Biochemist: The binder covers a surface made largely of loops, where hydrophobic patches lie among acidic side chains. The target is farnesyl diphosphate synthase from Pseudomonadota: MTTACETLRWDAARLSSWSEPLLARVESALSEWVGVDAPVLLGDAMRYAVLDGGKRLRPLLVLAASEAVGGHAEAALRAACAVELIHAYSLVHDDLPCMDNDVLRRGKPTVHVKFGEADALLAGDALQALAFELLTPDGTSISPVVQATLCRLLARAAGSQGMAGGQAIDLASVGVALTEAELRNMHRLKTGALLQGSVEMGAACGNTLAPQTLAALRDYGAAIGLAFQVVDDILDVIADSETLGKTAGKDAASDKPTYVSLLGLDGARAQARQLLAQALEALDRSALADTGALRALAHMVVDRDR

The starting design is a helical minibinder of 66 residues: RLILFLLRIRGRITEAEYERARREYQRQAMELAARVLDDGDLAAARELRVLKREYRRVRRNYYRNR

Modelled complex:
């Protein structure tokens, strides 16, 4: 009984011991599923886009939410991989010359730099298709209802009412001053929809939840999704200052609609802390006994230095 | 060179000018990226960040005035 109170917040070592074996399972599954039997260089491009792909927050959110609801293990692994494939495809397409035109990502050439624009476009297409294939496996103990639910959740999170819609708003907003509400809505879709979708997909791996529990998990996901973007904006300002020197602040203040440009650096930090508190309160309302991992991930998102 | 010129003009950036700036950015960005990747050239990494920022300002100005 007394040990339950002592697990309210995990330290970094506990988070690592929880996440490391799960990330190893995700990485192994991605290596097994991505790009095998694809023709020409398409498999190489798909694997290049996906493997060794960073911290895997979205998979961890799926797995943490599934753990909290006692979800089906194979369904949770497949959902974790599927959401990461959608994330990877979006980065491949966003880096294209017609989009953000980035040549490096995570210290490596972007997919179109290494494989050409056409192969990068095809790799993104194939990664998206594969994500849905993973959710609908043959010869599985995953119920057809769970498979259909996971597909619906991922499609909505990635599509015109989610991530793709947010990207369309972002592209249309180049050079336009946005209100705080407009910026929040854009980021809720562009970045937040897939993060919230990760939590919802993890929850969908279990039995049907009480409405209040599902609503609480959705609120958690929404808060974390927005907090992630607020912290990204803070980290970009800090990184630009260190890279460009003292003049970086003037340029950043006039050139892009960010939470820092609208709220100031201190205001953005306060917003991130408020969103963390909202996420933790939502978990309290969920009535779930096992939310330790979800709480640890919320702290990690807000406290990260990268 | 075109990117710097386009940052200084007051008029509308044409589609043709923007497409040329995009290709110039890509070529220069790839050259700098190669120095970063092959040589660990930290100065090239800094130059790439500056070039990217300048290109994005050209892009912003183009879309603002369409």
């Amino acid at each position: 009984m007394t040990t339950a109170c002592e697990t309210l917040r995990w330290d970094a070592a506990r988070l690592s011991s929880w996440s490391e074996p799960l990330l190893a399972r995700v990485e192994s599954a991605l290596s097994e599923w991505v790009g095998v039997d694809a023709p020409v260089l398409l498999g190489d491009a798909m694997r290049y886009a996906v493997l060794d792909g960073g911290k895997r927050l979205r998979p961890l959110l799926v797995l943490a939410a599934s753990e909290a609801v006692g979800g089906h293990a194979e369904a949770a692994l497949r959902a974790a991989c599927a959401v990461e494939l959608i994330h990877a495809y979006s980065l491949v397409h966003d880096d294209l010359p017609c989009m953000d035109n980035d040549v490096l990502r995570r210290g490596k050439p972007t997919v179109h730099v290494k494989f050409g624009e056409a192969d990068a476009l095809l790799a993104g297409d194939a990664l998206q298709a594969l994500a849905f294939e993973l959710l609908t496996p043959d010869g599985t103990s995953i119920s057809p209802v769970v498979q259909a639910t996971l597909c619906r959740l991922l499609a909505r999170a990635a599509g015109s009412q989610g991530m793709a819609g947010g990207q369309a708003i972002d592209l249309a907003s180049v050079g336009v001053a946005l209100t705080e509400a407009e910026l929040r809505n854009m980021h809720r879709l562009k970045t937040g929809a897939l993060l919230q979708g990760s939590v919802e997909m993890g929850a969908a791996c279990g039995n049907t939840l009480a409405p209040q529990t599902l609503a609480a998990l959705r609120d958690y996901g929404a808060a974390i999704g927005l907090a992630f973007q607020v912290v990204d904006d803070i980290l970009d300002v800090i990184a630009d200052s260190e890279t460009l020197g003292k003049t970086a602040g003037k340029d950043a203040a006039s050139d892009k609609p960010t939470y820092v440009s609208l709220l100031g650096l201190d205001g953005a930090r306060a917003q991130a802390r408020q969103l963390l508190a909202q996420a933790l309160e939502a978990l309290d309302r969920s009535a779930l006994a096992d939310t330790g991992a979800l709480r640890a991930l919320a702290h990690m998102v807000v406290d990260r230095d990268r | 060179r075109l990117i710097l010129f386009l940052l200084r003009i007051r008029g509308r950036i044409t589609e043709a000018e923007y497409e040329r700036a995009r290709r110039e950015y890509q070529r220069q960005a790839m050259e700098l990226a190669a120095r970063v990747l092959d040589d660990g050239d930290l100065a090239a990494a800094r130059e790439l960040r500056v070039l990217k920022r300048e290109y994005r300002r050209v892009r912003r100005n183009y879309y603002r005035n369409r």

How are its variants judged?

Structural biologist: All structures and binding changes here are computed from modelled interfaces, not measured. Each variant is compared with the template, the best design so far.

Biochemist: What does R59→K do in the binder's third helix?

Structural biologist: Predicted binding is about the same. Lysine keeps arginine's hydrogen bond to the backbone of target M99, although binder R57 loses its salt bridge with target D255. The template keeps R59.

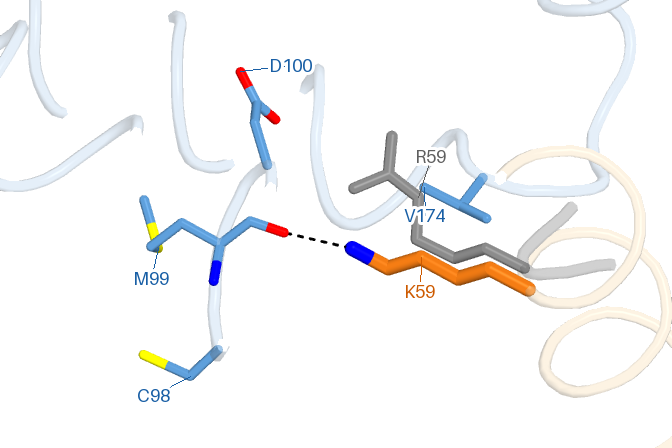
R59→K beside target M99, D100 and V174, with the old side chain gray, the new one orange and target residues blue. In every panel, a dashed line is a polar contact in that particular model; the discussion ignores those that don't recur across predictions.

Biochemist: And A16→R, in the second helix?

Structural biologist: The modelled interaction hardly changes, so A16 stays. Neither side chain steadily touches the target, and the contacts lost at binder R49 and R56 carry no evident cost.

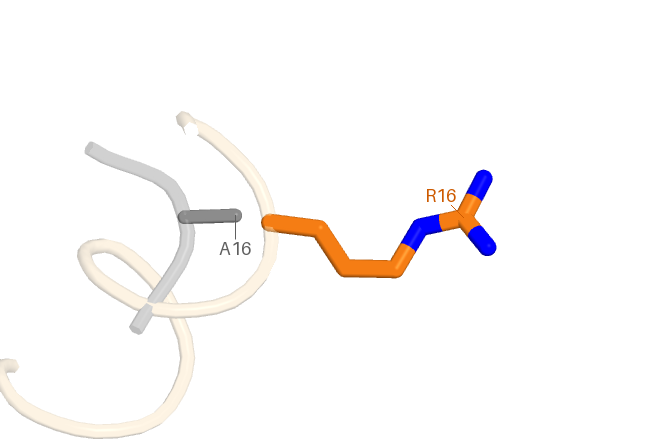
A16→R, with no target residue near enough to draw.

Biochemist: What about R22→F + A29→V, in the same helix?

Structural biologist: That pair is predicted to destabilize the complex greatly. In the template, R22 lies against target P97 and A29 against target V103. The variant cannot be placed reliably, so contacts do not show which substitution is responsible.

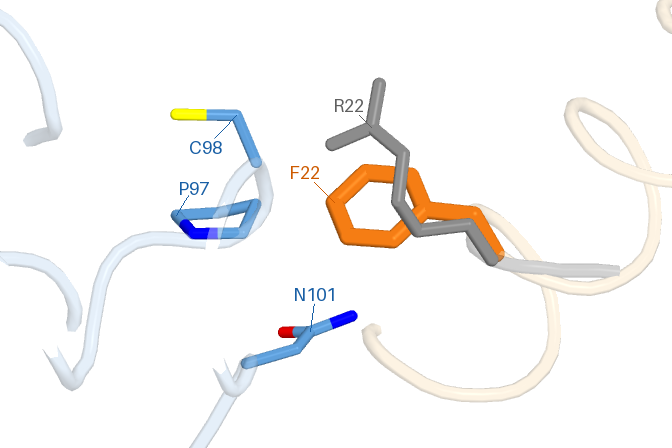
R22→F near target P97, C98 and N101, with the variant laid onto the earlier design's pose.

Biochemist: How does L37→V + R60→W fare?

Structural biologist: It is predicted to strengthen binding and becomes the template. In the second helix, V37 keeps leucine's contact with target P109 but loses target L104, which binder V36 picks up. In the third, R60 lies against target V174, G175 and D255, forming a salt bridge with the aspartate. Tryptophan gives up that bridge but extends the packing to target V176, A177, S254 and K256, and hydrogen-bonds to the backbone of target A253. Binder R59 also gains target V174. The broad ring plausibly suits these loops, though neither substitution is tested alone.

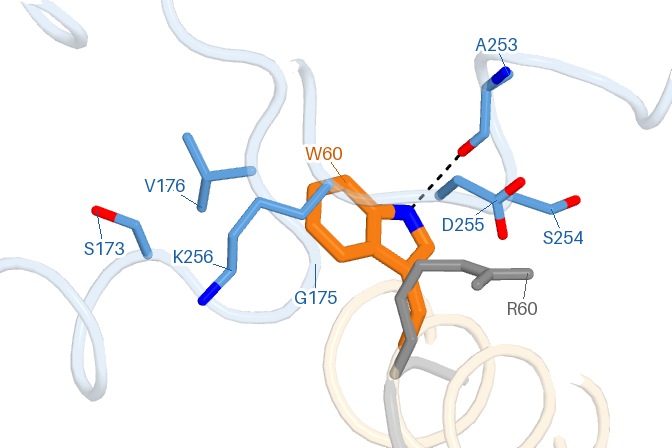
R60→W among target G175, V176, A253, S254, D255 and K256.

Biochemist: What happens with Y25→R + V50→I?

Structural biologist: The modelled interaction gets much weaker. Binder Y25 rests on target N101 and hydrogen-bonds to its backbone, while V50, in the third helix, meets target L244. Losing the aromatic ring may matter, but the substitutions come together and the variant's placement is uncertain.

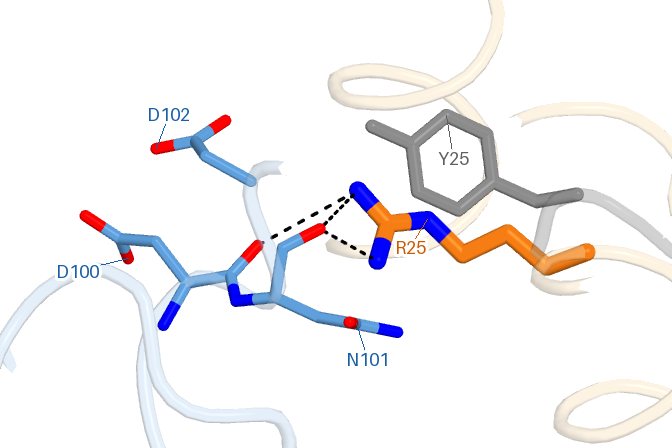
Y25→R near target D100, N101 and D102.

Biochemist: And R22→L + V36→M?

Structural biologist: This variant is predicted to weaken binding. Leucine loses arginine's hydrogen bond to the backbone of target P97 and only grazes target N101. Methionine sits against target L104, as valine does. Binder R46 also loses target T243, and binder R49 its salt bridge with target D240. Neither substitution can be singled out.

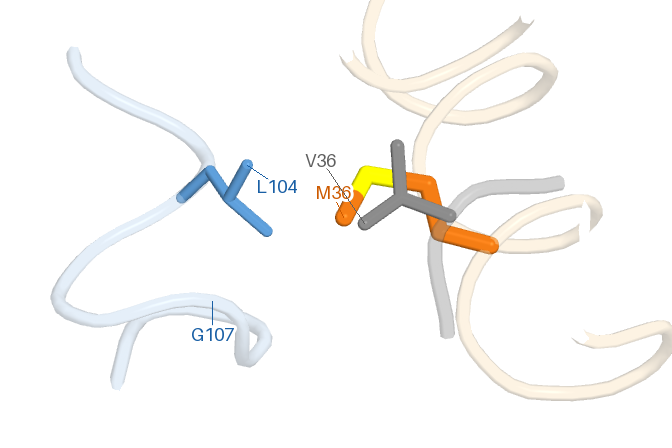
V36→M beside target L104 and G107.

Biochemist: What does E54→Q do?

Structural biologist: It leaves predicted binding essentially unchanged and is not kept. Charged or neutral, this third-helix residue makes no lasting target contact.

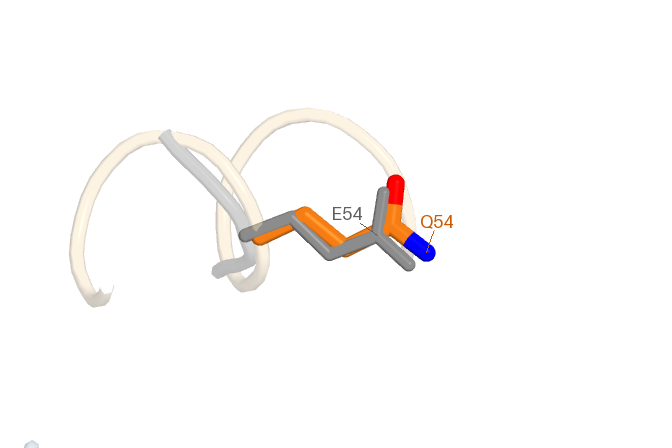
E54→Q, with no target residue close enough to show.

Biochemist: How about A33→L, in the second helix?

Structural biologist: The complex is predicted to be about as stable as before. Alanine touches target L104, and leucine adds target V103 and P109. Binder K52 gains packing against target D102, but binder V36 loses target L104 and binder R22 loses its hydrogen bond. These changes may cancel, and A33 stays.

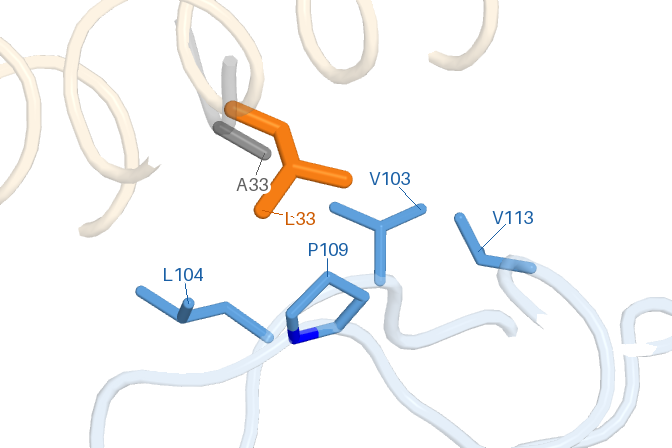
A33→L among target V103, L104, P109 and V113.

Biochemist: And R22→V?

Structural biologist: The modelled interaction gets stronger, making this the template. The contacts do not explain why: valine loses the hydrogen bond to target P97 and merely brushes target N101, while binder R49 loses its bridge to target D240. Leucine shows similar contacts here, but its result is entangled with V36→M.

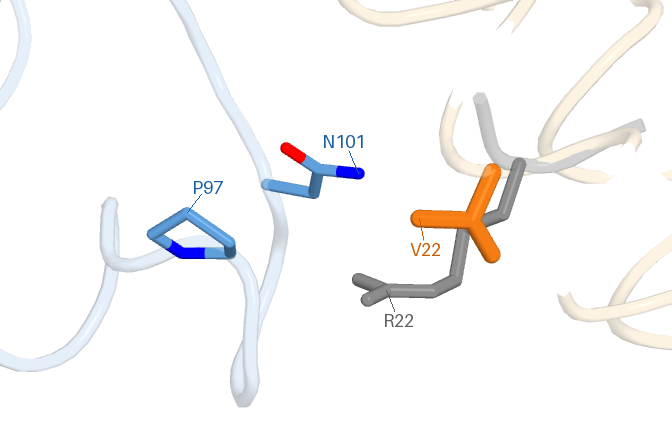
R22→V near target P97 and N101.

Biochemist: What comes of E31→A?

Structural biologist: Predicted binding holds steady. Neither residue at this second-helix position consistently reaches the target, and the template retains E31.

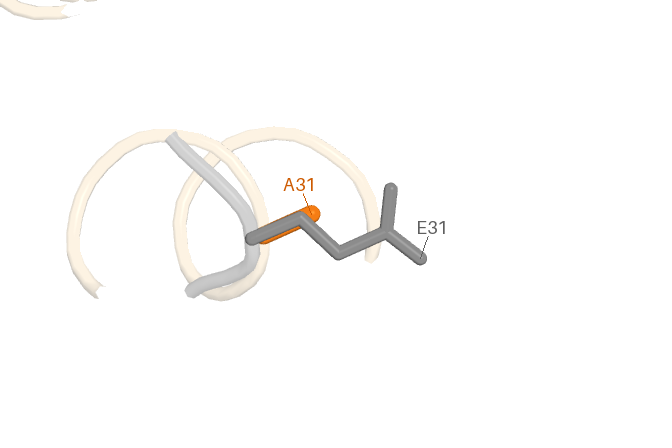
E31→A, with no target residue within drawing range.

Biochemist: What about R49→Y + N61→S, both in the third helix?

Structural biologist: The modelled interaction stays about level, so neither is adopted. R49 touches and hydrogen-bonds to target T243. Tyrosine lies against both that residue and target D240, moving the hydrogen bond to the aspartate, which looks like an even trade. Binder position 61 has no regular partner either way.

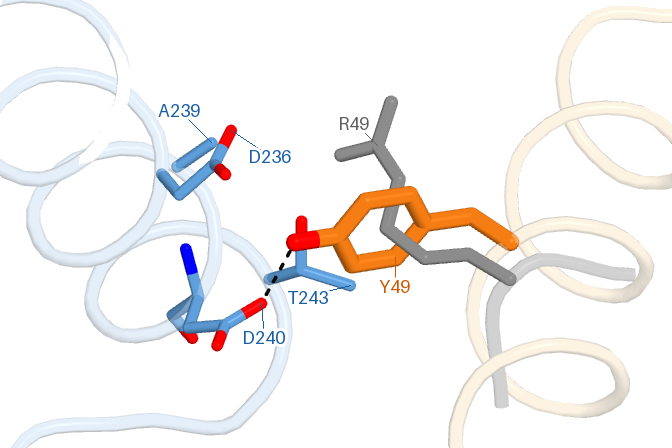
R49→Y beside target D236, A239, D240 and T243.

Biochemist: How does W60→L fare?

Structural biologist: It is predicted to weaken binding sharply. Tryptophan spans target V174 to V176 and S254 to P257, whereas leucine keeps only V174 and cannot hydrogen-bond to target A253. Binder R56 also loses a hydrogen bond to target D100, and binder R59 loses target V174. Hydrophobicity alone seems insufficient without the large ring's reach across both loops.

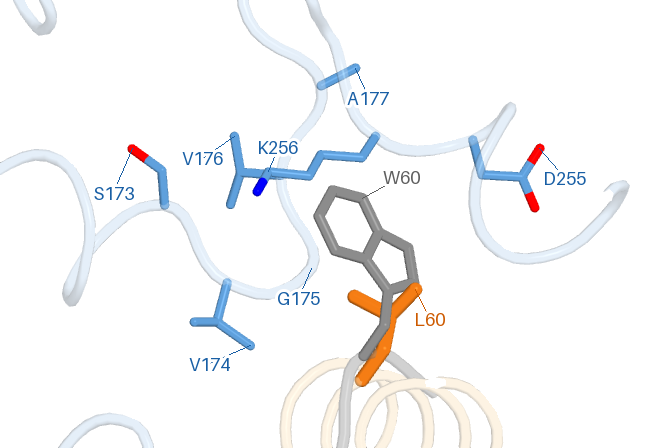
W60→L among target V174, G175, V176, D255 and K256.

Biochemist: And M30→L, in the second helix?

Structural biologist: This substitution is predicted to stabilize the complex and joins the template. Both side chains nestle against target V103 and V113, and binder R49 regains its salt bridge with target D240. The less flexible leucine may fit those valines better, though the unchanged partners leave that an inference.

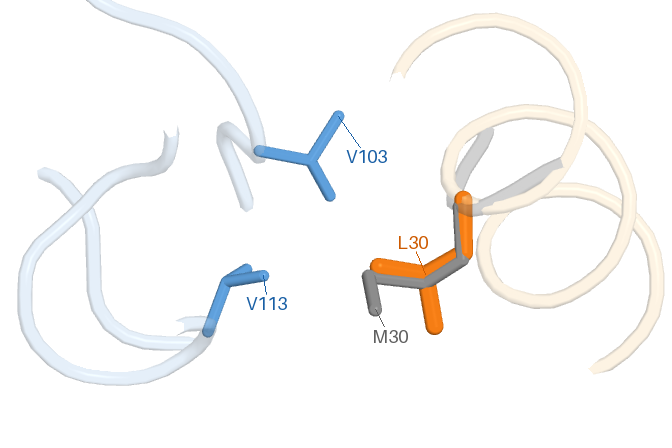
M30→L beside target V103 and V113.

Biochemist: What does R59→D do?

Structural biologist: The modelled interaction gets far weaker. Arginine hydrogen-bonds to the backbone of target M99 and leans on target V174, while aspartate loses the bond and scarcely reaches the valine. Since lysine is tolerated, the position probably needs a long, positive hydrogen-bond donor.

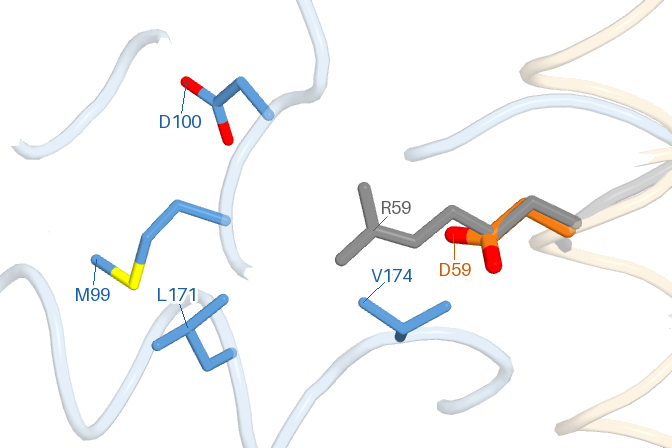
R59→D near target M99, D100, L171 and V174.

Biochemist: And A33→E?

Structural biologist: Glutamate is predicted to destabilize the complex severely. It extends alanine's contact with target L104 to target V103 and P109, just as leucine does. Leucine's bulk is tolerated, so the likely cost is putting a charge against a hydrophobic patch.

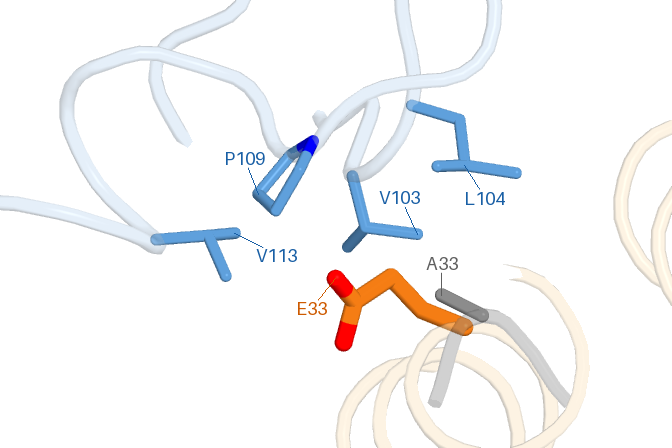
A33→E among target V103, L104, P109 and V113.

Biochemist: What happens with R64→Y, near the end of the third helix?

Structural biologist: It is predicted to weaken binding greatly. Arginine touches target G175 and hydrogen-bonds to the backbone of target A253. Tyrosine exchanges both for target A172, and binder W60 loses target S254. Arginine may help seat this end of the helix between the loops.

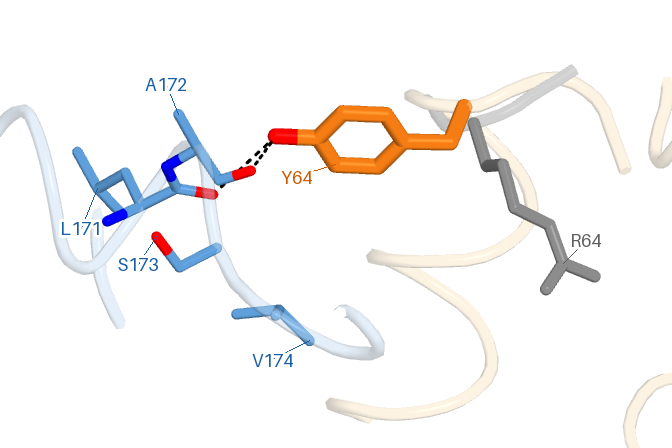
R64→Y near target L171, A172, S173 and V174, with the old binder laid onto the new pose.

Biochemist: How about L4→E + Q28→R + R49→Y + R56→E?

Structural biologist: Together they are predicted to strengthen binding, and all are carried forward. Binder positions 4 and 28, in the first and second helices, have no steady partner before or after. Y49 rests on target D240, replacing arginine's salt bridge there and its packing against target A239 and T243. E56 loses arginine's contacts with target D100 and D102, but binder K52 takes over the hydrogen bond to the D100 backbone. Binder R53 loses target L244. These contacts do not readily explain the gain, and no single substitution can be credited.

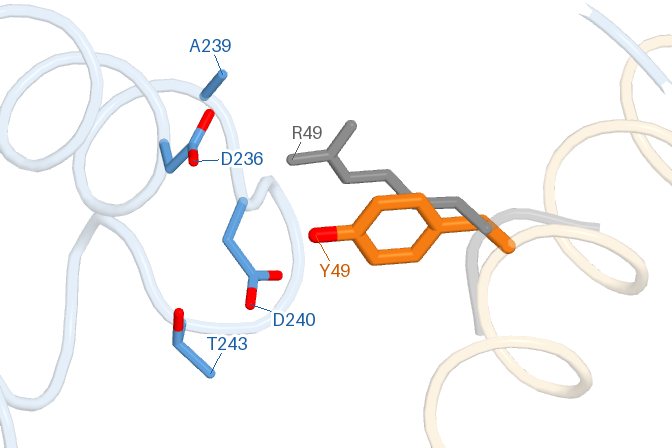
R49→Y near target D236, A239, D240 and T243.

Biochemist: Which design is best overall?

Structural biologist: That variant, which is predicted to bind far more strongly than the starting design. It carries L4→E + R22→V + Q28→R + M30→L + L37→V + R49→Y + R56→E + R60→W, giving: RLIEFLLRIRGRITEAEYERAVREYQRRALELAARVVDDGDLAAARELYVLKREYERVRWNYYRNR

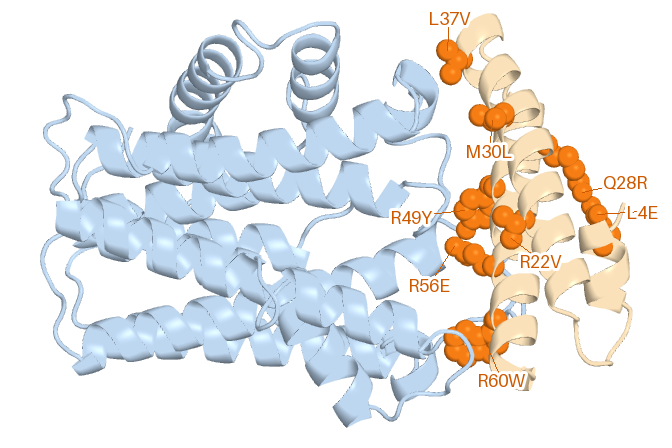
The whole final complex, with the target pale blue, the binder pale orange and side chains that differ from the start as orange spheres.

Biochemist: So what does this target want from a binder?

Structural biologist: The predictions favor a nonpolar face on the second helix, with A29, L30, A33, V36 and V37, helped by third-helix L48, covering target V103, L104, P109 and V113. Binder Y25 holds target N101, and valine is preferred to arginine at binder position 22.

On the third helix, they favor tryptophan at 60 across the target loops bearing V174 and D255, flanked by binder Y63 and R64, and a long positive side chain at 59 for the backbone of target M99. Binder K52 and R53 form salt bridges with target D102 and D240, respectively, though neither is varied.

They disfavor acidic residues at binder positions 33 and 59, leucine at 60 and tyrosine at 64. Replacing binder Y25 or A29 also looks risky, although that evidence comes only from paired substitutions.